Fitting a nanobody to the sulfurtransferase TusA

The surface this nanobody covers on the bacterial sulfurtransferase TusA has three parts: a strand near the N-terminus, the loop that follows it, and one face of a helix with both hydrophobic and charged side chains. Every structure and binding outcome described here comes from computer prediction rather than measurement.

Target sequence: MRTVDARGLSCPEPVILTKKALEAGESMYQILVDNPTAKENVTRFATHQGYKVSYKEESEDYILTLKK

Starting nanobody: QVQLQESGGGLVQPGGSLRLSCAASGFTFDDFVDSWVRQAPGEGREWVSYITSDSTVIYYADSVKGRFTIARDNVKNTLYLLMDSLKSDDTAVYYCARRDIIVTGGVYSPSPPVWGQGTQVTVSS

The two are predicted to dock like this:
């Protein structure tokens, strides 16, 4: 499993960092974002790439889990 | 170390065009993102456009879509911003920036960006 730490980044950088990480071809990723816009955008991108996406909130962060 | 130098700014009439260049020198990474960011007087910085090192992902701010084009030349390690149909609202200092993508311990994270010194674009009749 690989982790993408996109906290502190604003649209559209979290999606770009996620896209680069997905090139590694892993079946599971964790993506850290710190705002709801980034959560929504990464979710939409990862779903389009064939991943199932779930998330949880920890403090003010969103932790997304991507599974194929 | 990457160093960035912008050029191509100037004074132009509304409806005019300019081409900005950003020459990068020093060590370059395999994976990076290059960006144009602008700051108008009294405003915060606005991300204008970016492009990945392989040119597969491109972004434009809504305020410039259809008028600006980002491009890169990997042989010359040069980033361009082609600006058409310029408006007074485009008056700003334009900076280029490069941000590496770092992988440490299985974690992908962005480096702090390296910034250029900026080039002034003024759109006035």
């Amino acid at each position: 499993m690989r982790t993408v730490d996109a906290r502190g980044l604003s649209c559209p950088e979290p999606v770009i960092l996620t896209k680069k990480a997905l090139e590694a071809g892993e079946s599971m990723y964790q993506i850290l974002v710190d705002n709801p816009t980034a959560k929504e955008n990464v979710t939409r991108f990862a779903t389009h790439q064939g991943y199932k996406v779930s998330y949880k909130e920890e403090s003010e962060d969103y932790i997304l889990t991507l599974k194929k | 170390q990457v160093q960035l130098q912008e050029s191509g700014g100037g004074l132009v009439q509304p409806g005019g065009s300019l081409r900005l260049s950003c020459a990068a020198s020093g060590f370059t990474f395999d994976d990076f993102v290059d960006s144009w960011v602008r700051q108008a007087p009294g405003e915060g910085r606005e991300w204008v456009s970016y492009i990945t090192s392989d040119s597969t992902v491109i972004y434009y701010a809504d305020s410039v879509k259809g008028r600006f084009t980002i491009a890169r030349d990997n042989v010359k390690n040069t980033l361009y911003l082609l600006m058409d149909s310029l408006k007074s609202d485009d008056t700003a200092v334009y900076y280029c920036a490069r941000r590496d993508i770092i992988v440490t311990g299985g974690v992908y994270s962005p480096s702090p960006p390296v910034w250029g010194q900026g080039t002034q674009v003024t759109v006035s009749s």

Residues are numbered sequentially along each chain, not by an antibody scheme, and belong to the nanobody unless marked as the target's. Each mutant is built from and compared with the working design, the best so far, which is replaced only by a better predicted binder.

Problem: What happens when the starting nanobody takes T56->R in CDR2 and I101->Q in CDR3?

Solution: Predicted binding is about the same. R56 trades a faint contact with target K19 for one with target E23. Q101 gives up packing against target L17 and K20 for a hydrogen bond to that lysine. The pose shifts, and gains and losses may cancel.

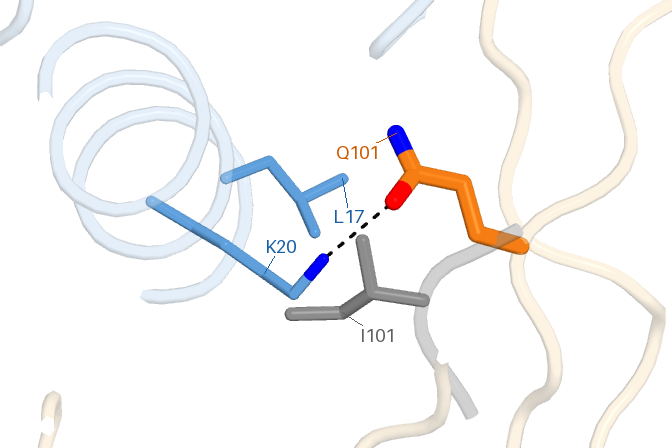
I101->Q with the old side chain in gray, the new one in orange and target L17 and K20 in blue. Here and below, any dashes link polar atoms that lie close in one sampled model; only those that persist from model to model count as bonds in the text.

Problem: How does a mutant with Y59->W in CDR2 and G106->S in CDR3 fare?

Solution: The predicted effect is neutral. W59 loses the tyrosine's steady contact with target P12. S106 keeps the backbone hydrogen bond to target T3 and adds a bond to the backbone of target M1, so glycine does not appear essential here.

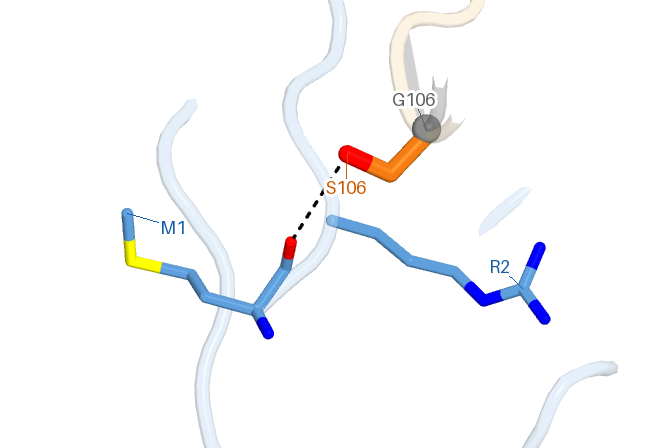
G106->S beside target M1 and R2.

Problem: What if Y59->W is paired with P110->Y in CDR3?

Solution: Predicted binding is improved, and both edits enter the working design. This time W59 rests on target P12, as tyrosine does. Y110 keeps proline's contacts with target L9 and L17 and also reaches target E13, while Y108 gains target L17. The wider packing may help, though neither edit is isolated.

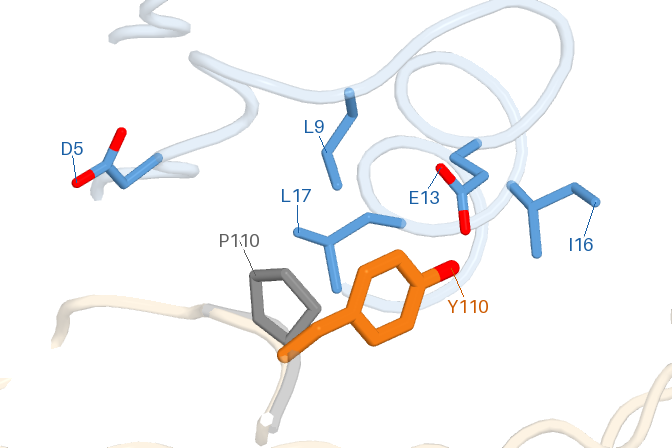
P110->Y among target L9, E13, I16 and L17.

Problem: What follows from T52->V in CDR2 and R99->I in CDR3?

Solution: The mutant is a far poorer predicted binder and cannot be placed reliably on the target. T52 only grazes target I16, whereas R99 forms a salt bridge with target E13. Isoleucine cannot pair with that charge, a plausible cause.

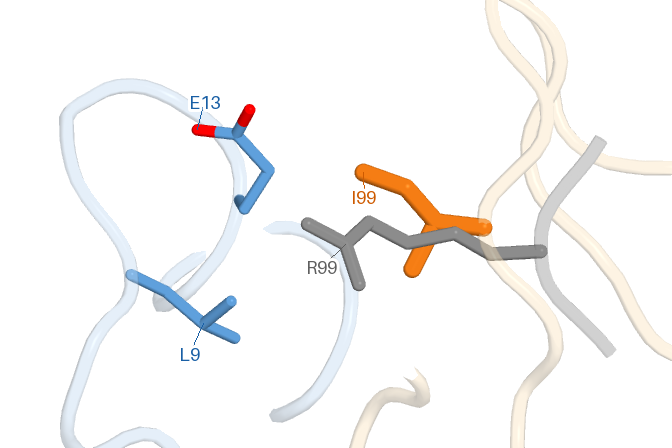
R99->I near target L9 and E13.

Problem: How do T52->W and R99->K do at the same positions?

Solution: Predicted binding is reduced. K99 preserves the salt bridge with target E13, and W52 lies against target I16 and K20, but I101 loses target L17. The bulky ring may disturb nearby packing, or lysine may be an imperfect substitute for arginine.

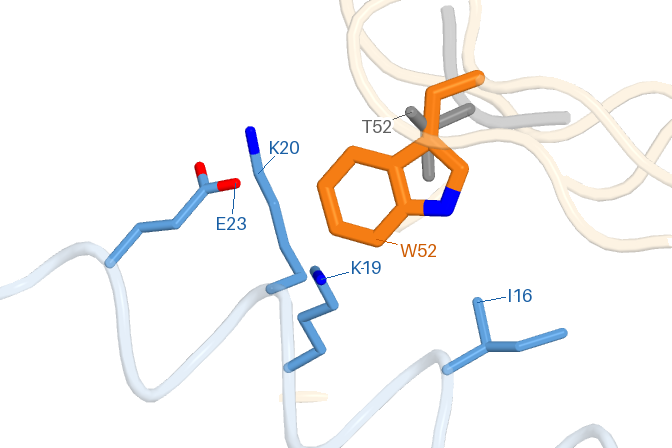
T52->W with target I16, K19, K20 and E23.

Problem: What is the effect of G106->V and Y108->H, both in CDR3?

Solution: The predicted effect is strongly negative, with no dependable pose. In the working design, this stretch pairs its backbone with target T3 and D5, while Y108 contacts target R2, V4, L17 and A21 and hydrogen-bonds to the arginine. A smaller, more polar ring may cover that patch poorly, and valine may strain the loop.

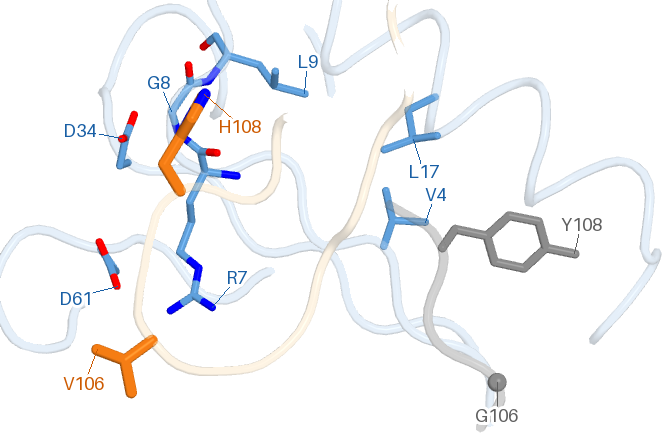
Y108->H and G106->V laid onto the earlier design's pose, with target V4, R7, L9 and L17.

Problem: Where does combining R99->I with G106->E lead?

Solution: Predicted binding is greatly reduced, and the placement is uncertain. The charge that pairs with target E13 is gone, and an acid replaces the glycine bonded to target T3. Both mutants carrying I99 fare badly, which casts suspicion on it without isolating it.

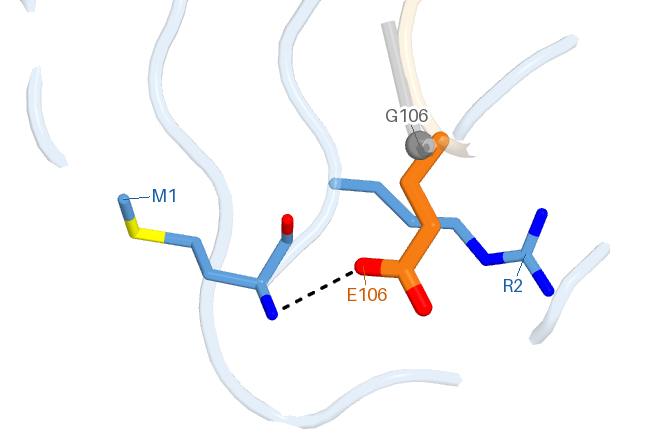
G106->E next to target M1 and R2.

Problem: What does Y110->W do alone?

Solution: It makes a poorer predicted binder. Tryptophan retains target L9 and L17, adds target I16, and swaps packing against target E13 for a hydrogen bond to its backbone. Y50 also loses target E13, so the larger ring may unsettle its surroundings.

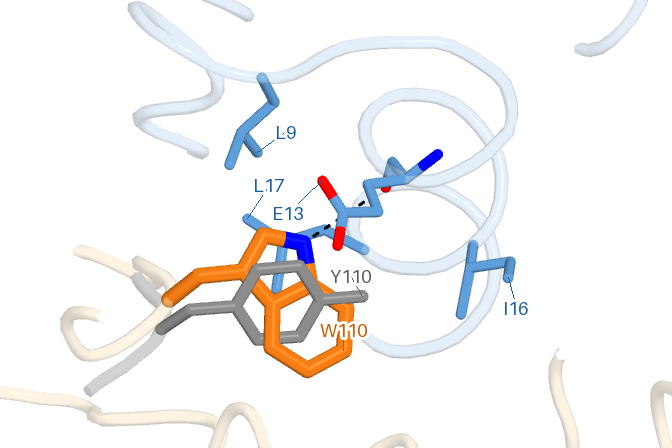
Y110->W among target L9, E13, I16 and L17.

Problem: How does the design respond to V33->A in CDR1 and S109->D in CDR3?

Solution: Predicted binding falls sharply, and no trustworthy pose emerges. V33 only brushes target I16, as S109 does target D5 and L17, so the old contacts explain little. Repulsion between the new aspartate and target D5 is one possibility.

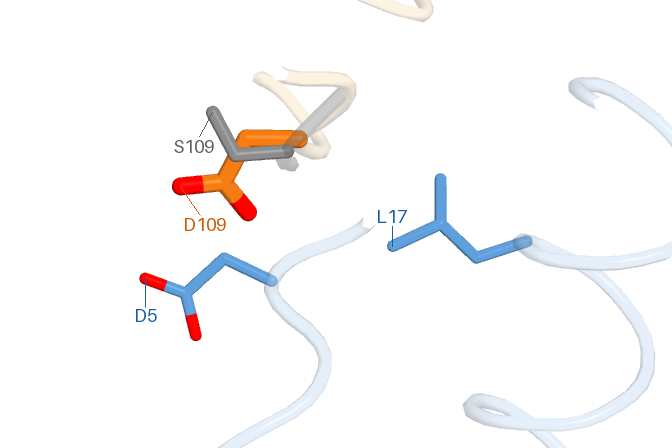
S109->D near target D5 and L17.

Problem: What comes of Y110->T?

Solution: This is a far better predicted binder and becomes the working design. Threonine keeps target L17 but gives up target L9 and E13. Elsewhere, V33 settles against target I16, T56 hydrogen-bonds to target E23 and R99 reaches target L9. Removing the ring may let the other loops sit more closely.

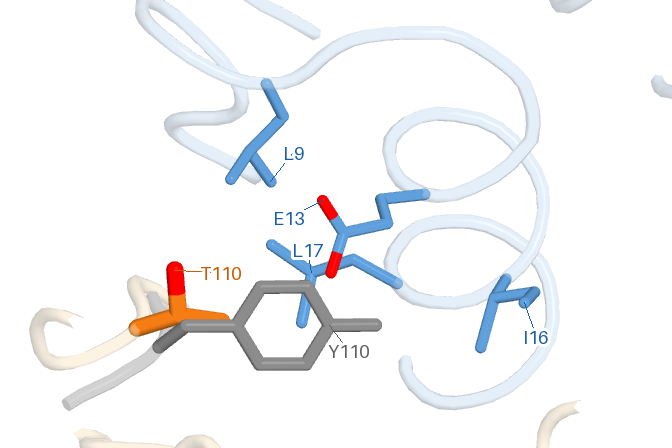
Y110->T with target L9, E13, I16 and L17.

Problem: What happens with I101->W and Y108->I in CDR3?

Solution: Predicted binding is much reduced. W101 extends beyond target L17 to target K20 and A21. I108 keeps the backbone pairing but loses target L17 and A21 and the hydrogen bond to target R2. V33 and V57 also leave target I16. A ring at 101 apparently cannot stand in for one at 108, though either edit could be responsible.

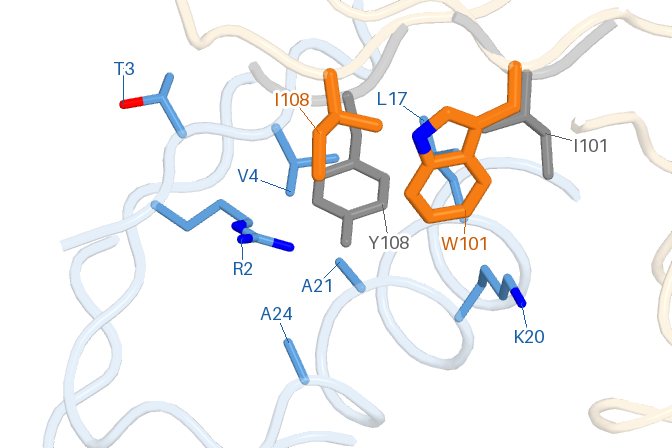
Y108->I and I101->W with target R2, V4, L17, K20 and A21.

Problem: How do Y50->L and D54->W in CDR2 compare with the working design?

Solution: Predicted binding is essentially unchanged. L50 holds target P12 but not target E13 or I16. W54 finds no stable partner, giving up both a salt bridge with target K20 and a like-charge approach to target E23. D31 now pairs with target K20, which may compensate.

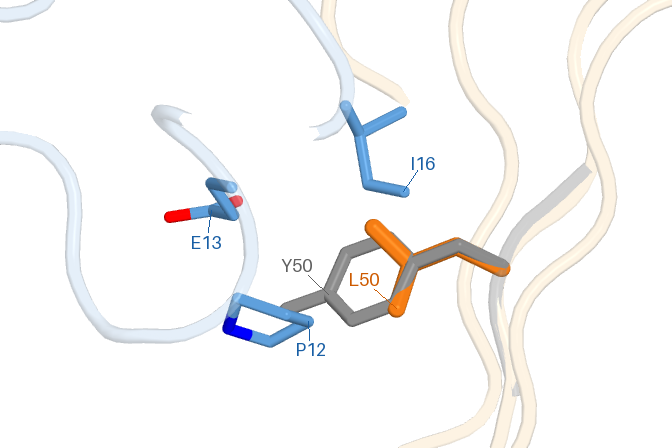
Y50->L beside target P12, E13 and I16.

Problem: What about Y50->W together with V107->N in CDR3?

Solution: The result is a much poorer predicted binder with no reliable placement. Tryptophan may be too large where Y50 meets target P12, E13 and I16. Asparagine, which favors strands less than valine does, may instead disturb the stretch lying along target T3.

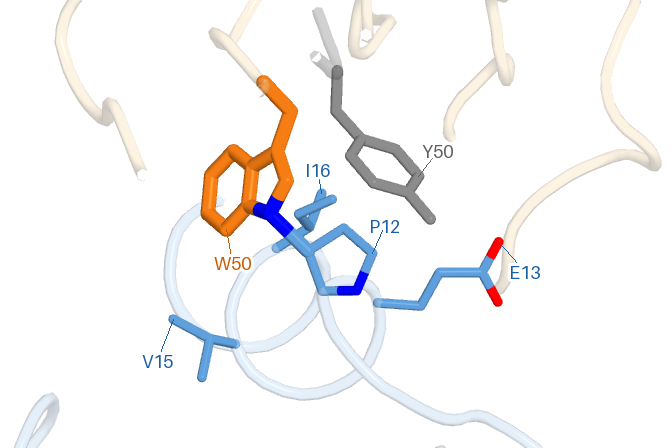
Y50->W near target P12, E13, V15 and I16.

Problem: What do I101->E and V107->L do together?

Solution: Their predicted effect is strongly negative, leaving the pose unresolved. Glutamate puts a charge where isoleucine touches the hydrophobic target L17, and leucine alters the shape next to target T3. Either could account for the loss.

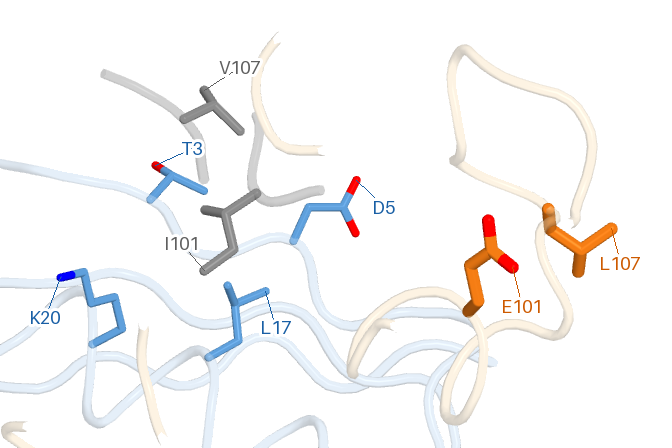
I101->E and V107->L laid onto the earlier design's pose, with target T3, D5, L17 and K20.

Problem: How does the single edit I101->T turn out?

Solution: Predicted binding is greatly reduced. The shorter threonine hardly reaches isoleucine's partner, target L17, while V33 loses target I16 and Y50 loses target E13. Since glutamine is tolerated in an earlier pair, lost reach may matter more than added polarity.

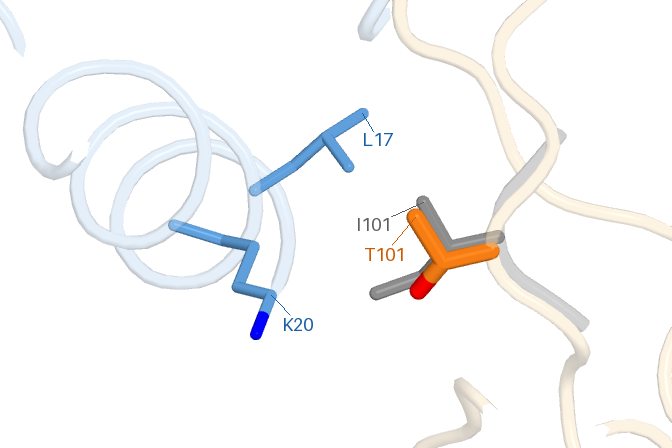
I101->T beside target L17 and K20.

Problem: What results from W59->Y with T110->L?

Solution: The predicted effect is positive, and both edits are carried forward. Y59 covers target P12 and I16 just as tryptophan does. L110 spans target L9 and L17, where threonine meets only the latter, and Y50 gains a hydrogen bond to target E13. Leucine plausibly suits this hydrophobic patch, although R99 loses target L9 and I101 loses target L17.

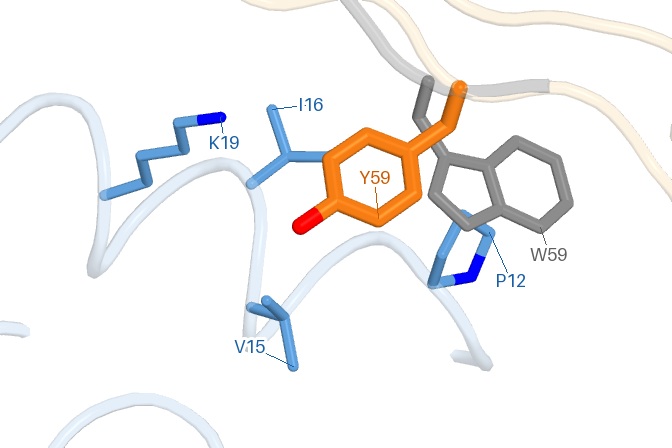
W59->Y with target P12, V15, I16 and K19.

Problem: How does a mutant with D54->Y and L110->V perform?

Solution: It is a far poorer predicted binder. Y54 has no lasting contact, and D31 takes over the salt bridge with target K20. V110 still meets target L9 and L17, but V33 and V57 lose target I16, and V57 also loses target K19, suggesting a looser fit on the helix.

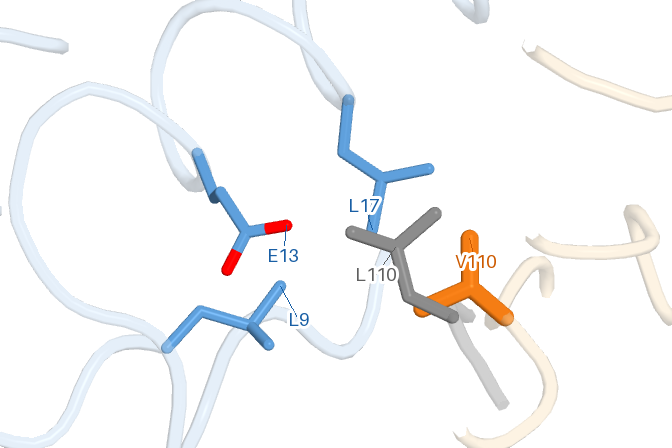
L110->V near target L9, E13 and L17.

Problem: What does L110->V do with D54 left in place?

Solution: Predicted binding is again greatly reduced, so valine alone is enough for a large loss. It touches the same two target leucines, but Y50 loses its hydrogen bond to target E13 and Y59 leaves target P12. The changed shape may alter how CDR2 sits.

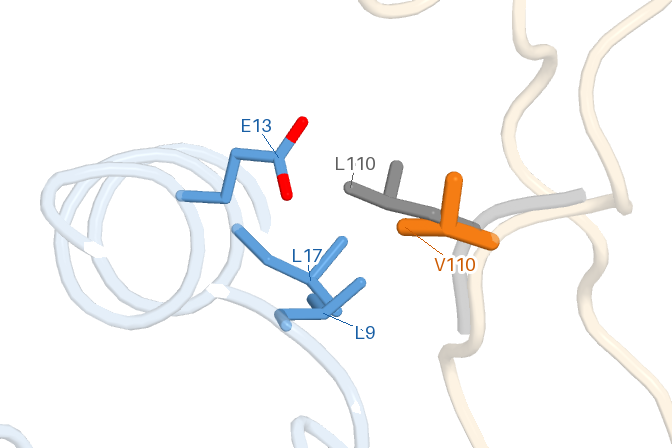
L110->V with target L9, E13 and L17.

Problem: What is the effect of L110->I?

Solution: Predicted binding is reduced, though less than with valine. Isoleucine keeps target L9 but loses target L17, which I101 picks up. Leucine and isoleucine are isomers, so the difference probably lies in where the side chain branches.

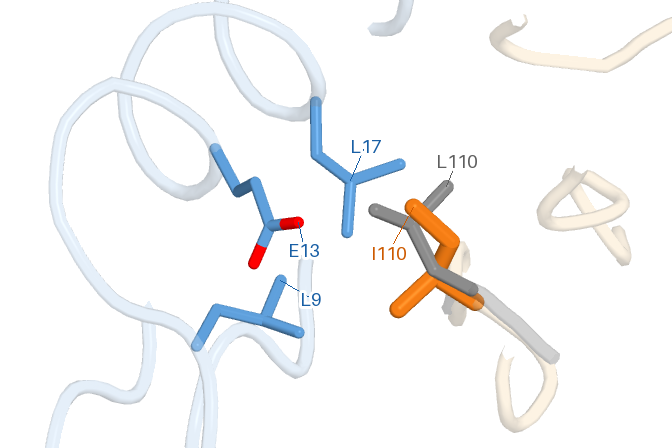
L110->I beside target L9, E13 and L17.

The best design overall is the mutant made by W59->Y and T110->L: QVQLQESGGGLVQPGGSLRLSCAASGFTFDDFVDSWVRQAPGEGREWVSYITSDSTVIYYADSVKGRFTIARDNVKNTLYLLMDSLKSDDTAVYYCARRDIIVTGGVYSLSPPVWGQGTQVTVSS

Because position 59 returns to tyrosine, this design differs from the start only by P110->L. That one edit gives a far better predicted binder, with a confidently modelled interface.

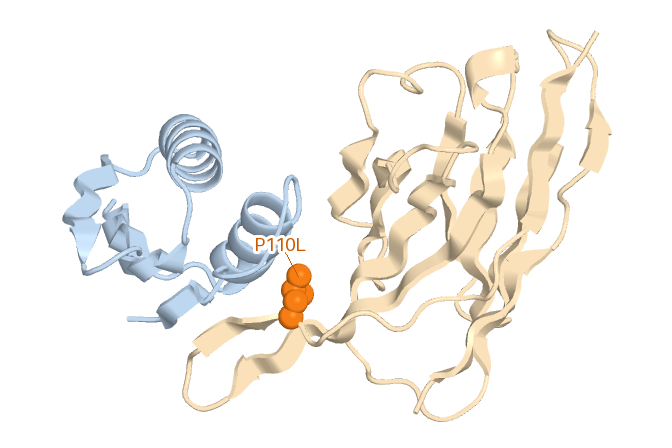
The whole final complex, with the target in pale blue, the nanobody in pale orange and the P110->L side chain as orange spheres.

Along the target's strand, the predictions favor a CDR3 that pairs its backbone with target T3 and D5 through positions 106 and 108. Glycine or serine serves at 106, valine at 107, and tyrosine at 108, where the ring bridges strand and helix. At 110 they favor leucine against target L9 and L17. Size alone does not explain that preference, since threonine outdoes tyrosine, which outdoes tryptophan, while valine and isoleucine trail leucine.

On and beside the helix, the predictions favor a positive charge at 99 facing target E13, with arginine the safest choice, and isoleucine at 101. V33, Y50, V57 and Y59 give hydrophobic and aromatic cover around target P12 and I16. There is some latitude at 50 and 59, and the salt bridge from D54 to target K20 appears replaceable. The clearest things to avoid are threonine at 101 and valine or large rings at 110. Paired edits also argue, less directly, against removing the charge at 99, replacing Y108 or V107, and placing acids at 101, 106 or 109.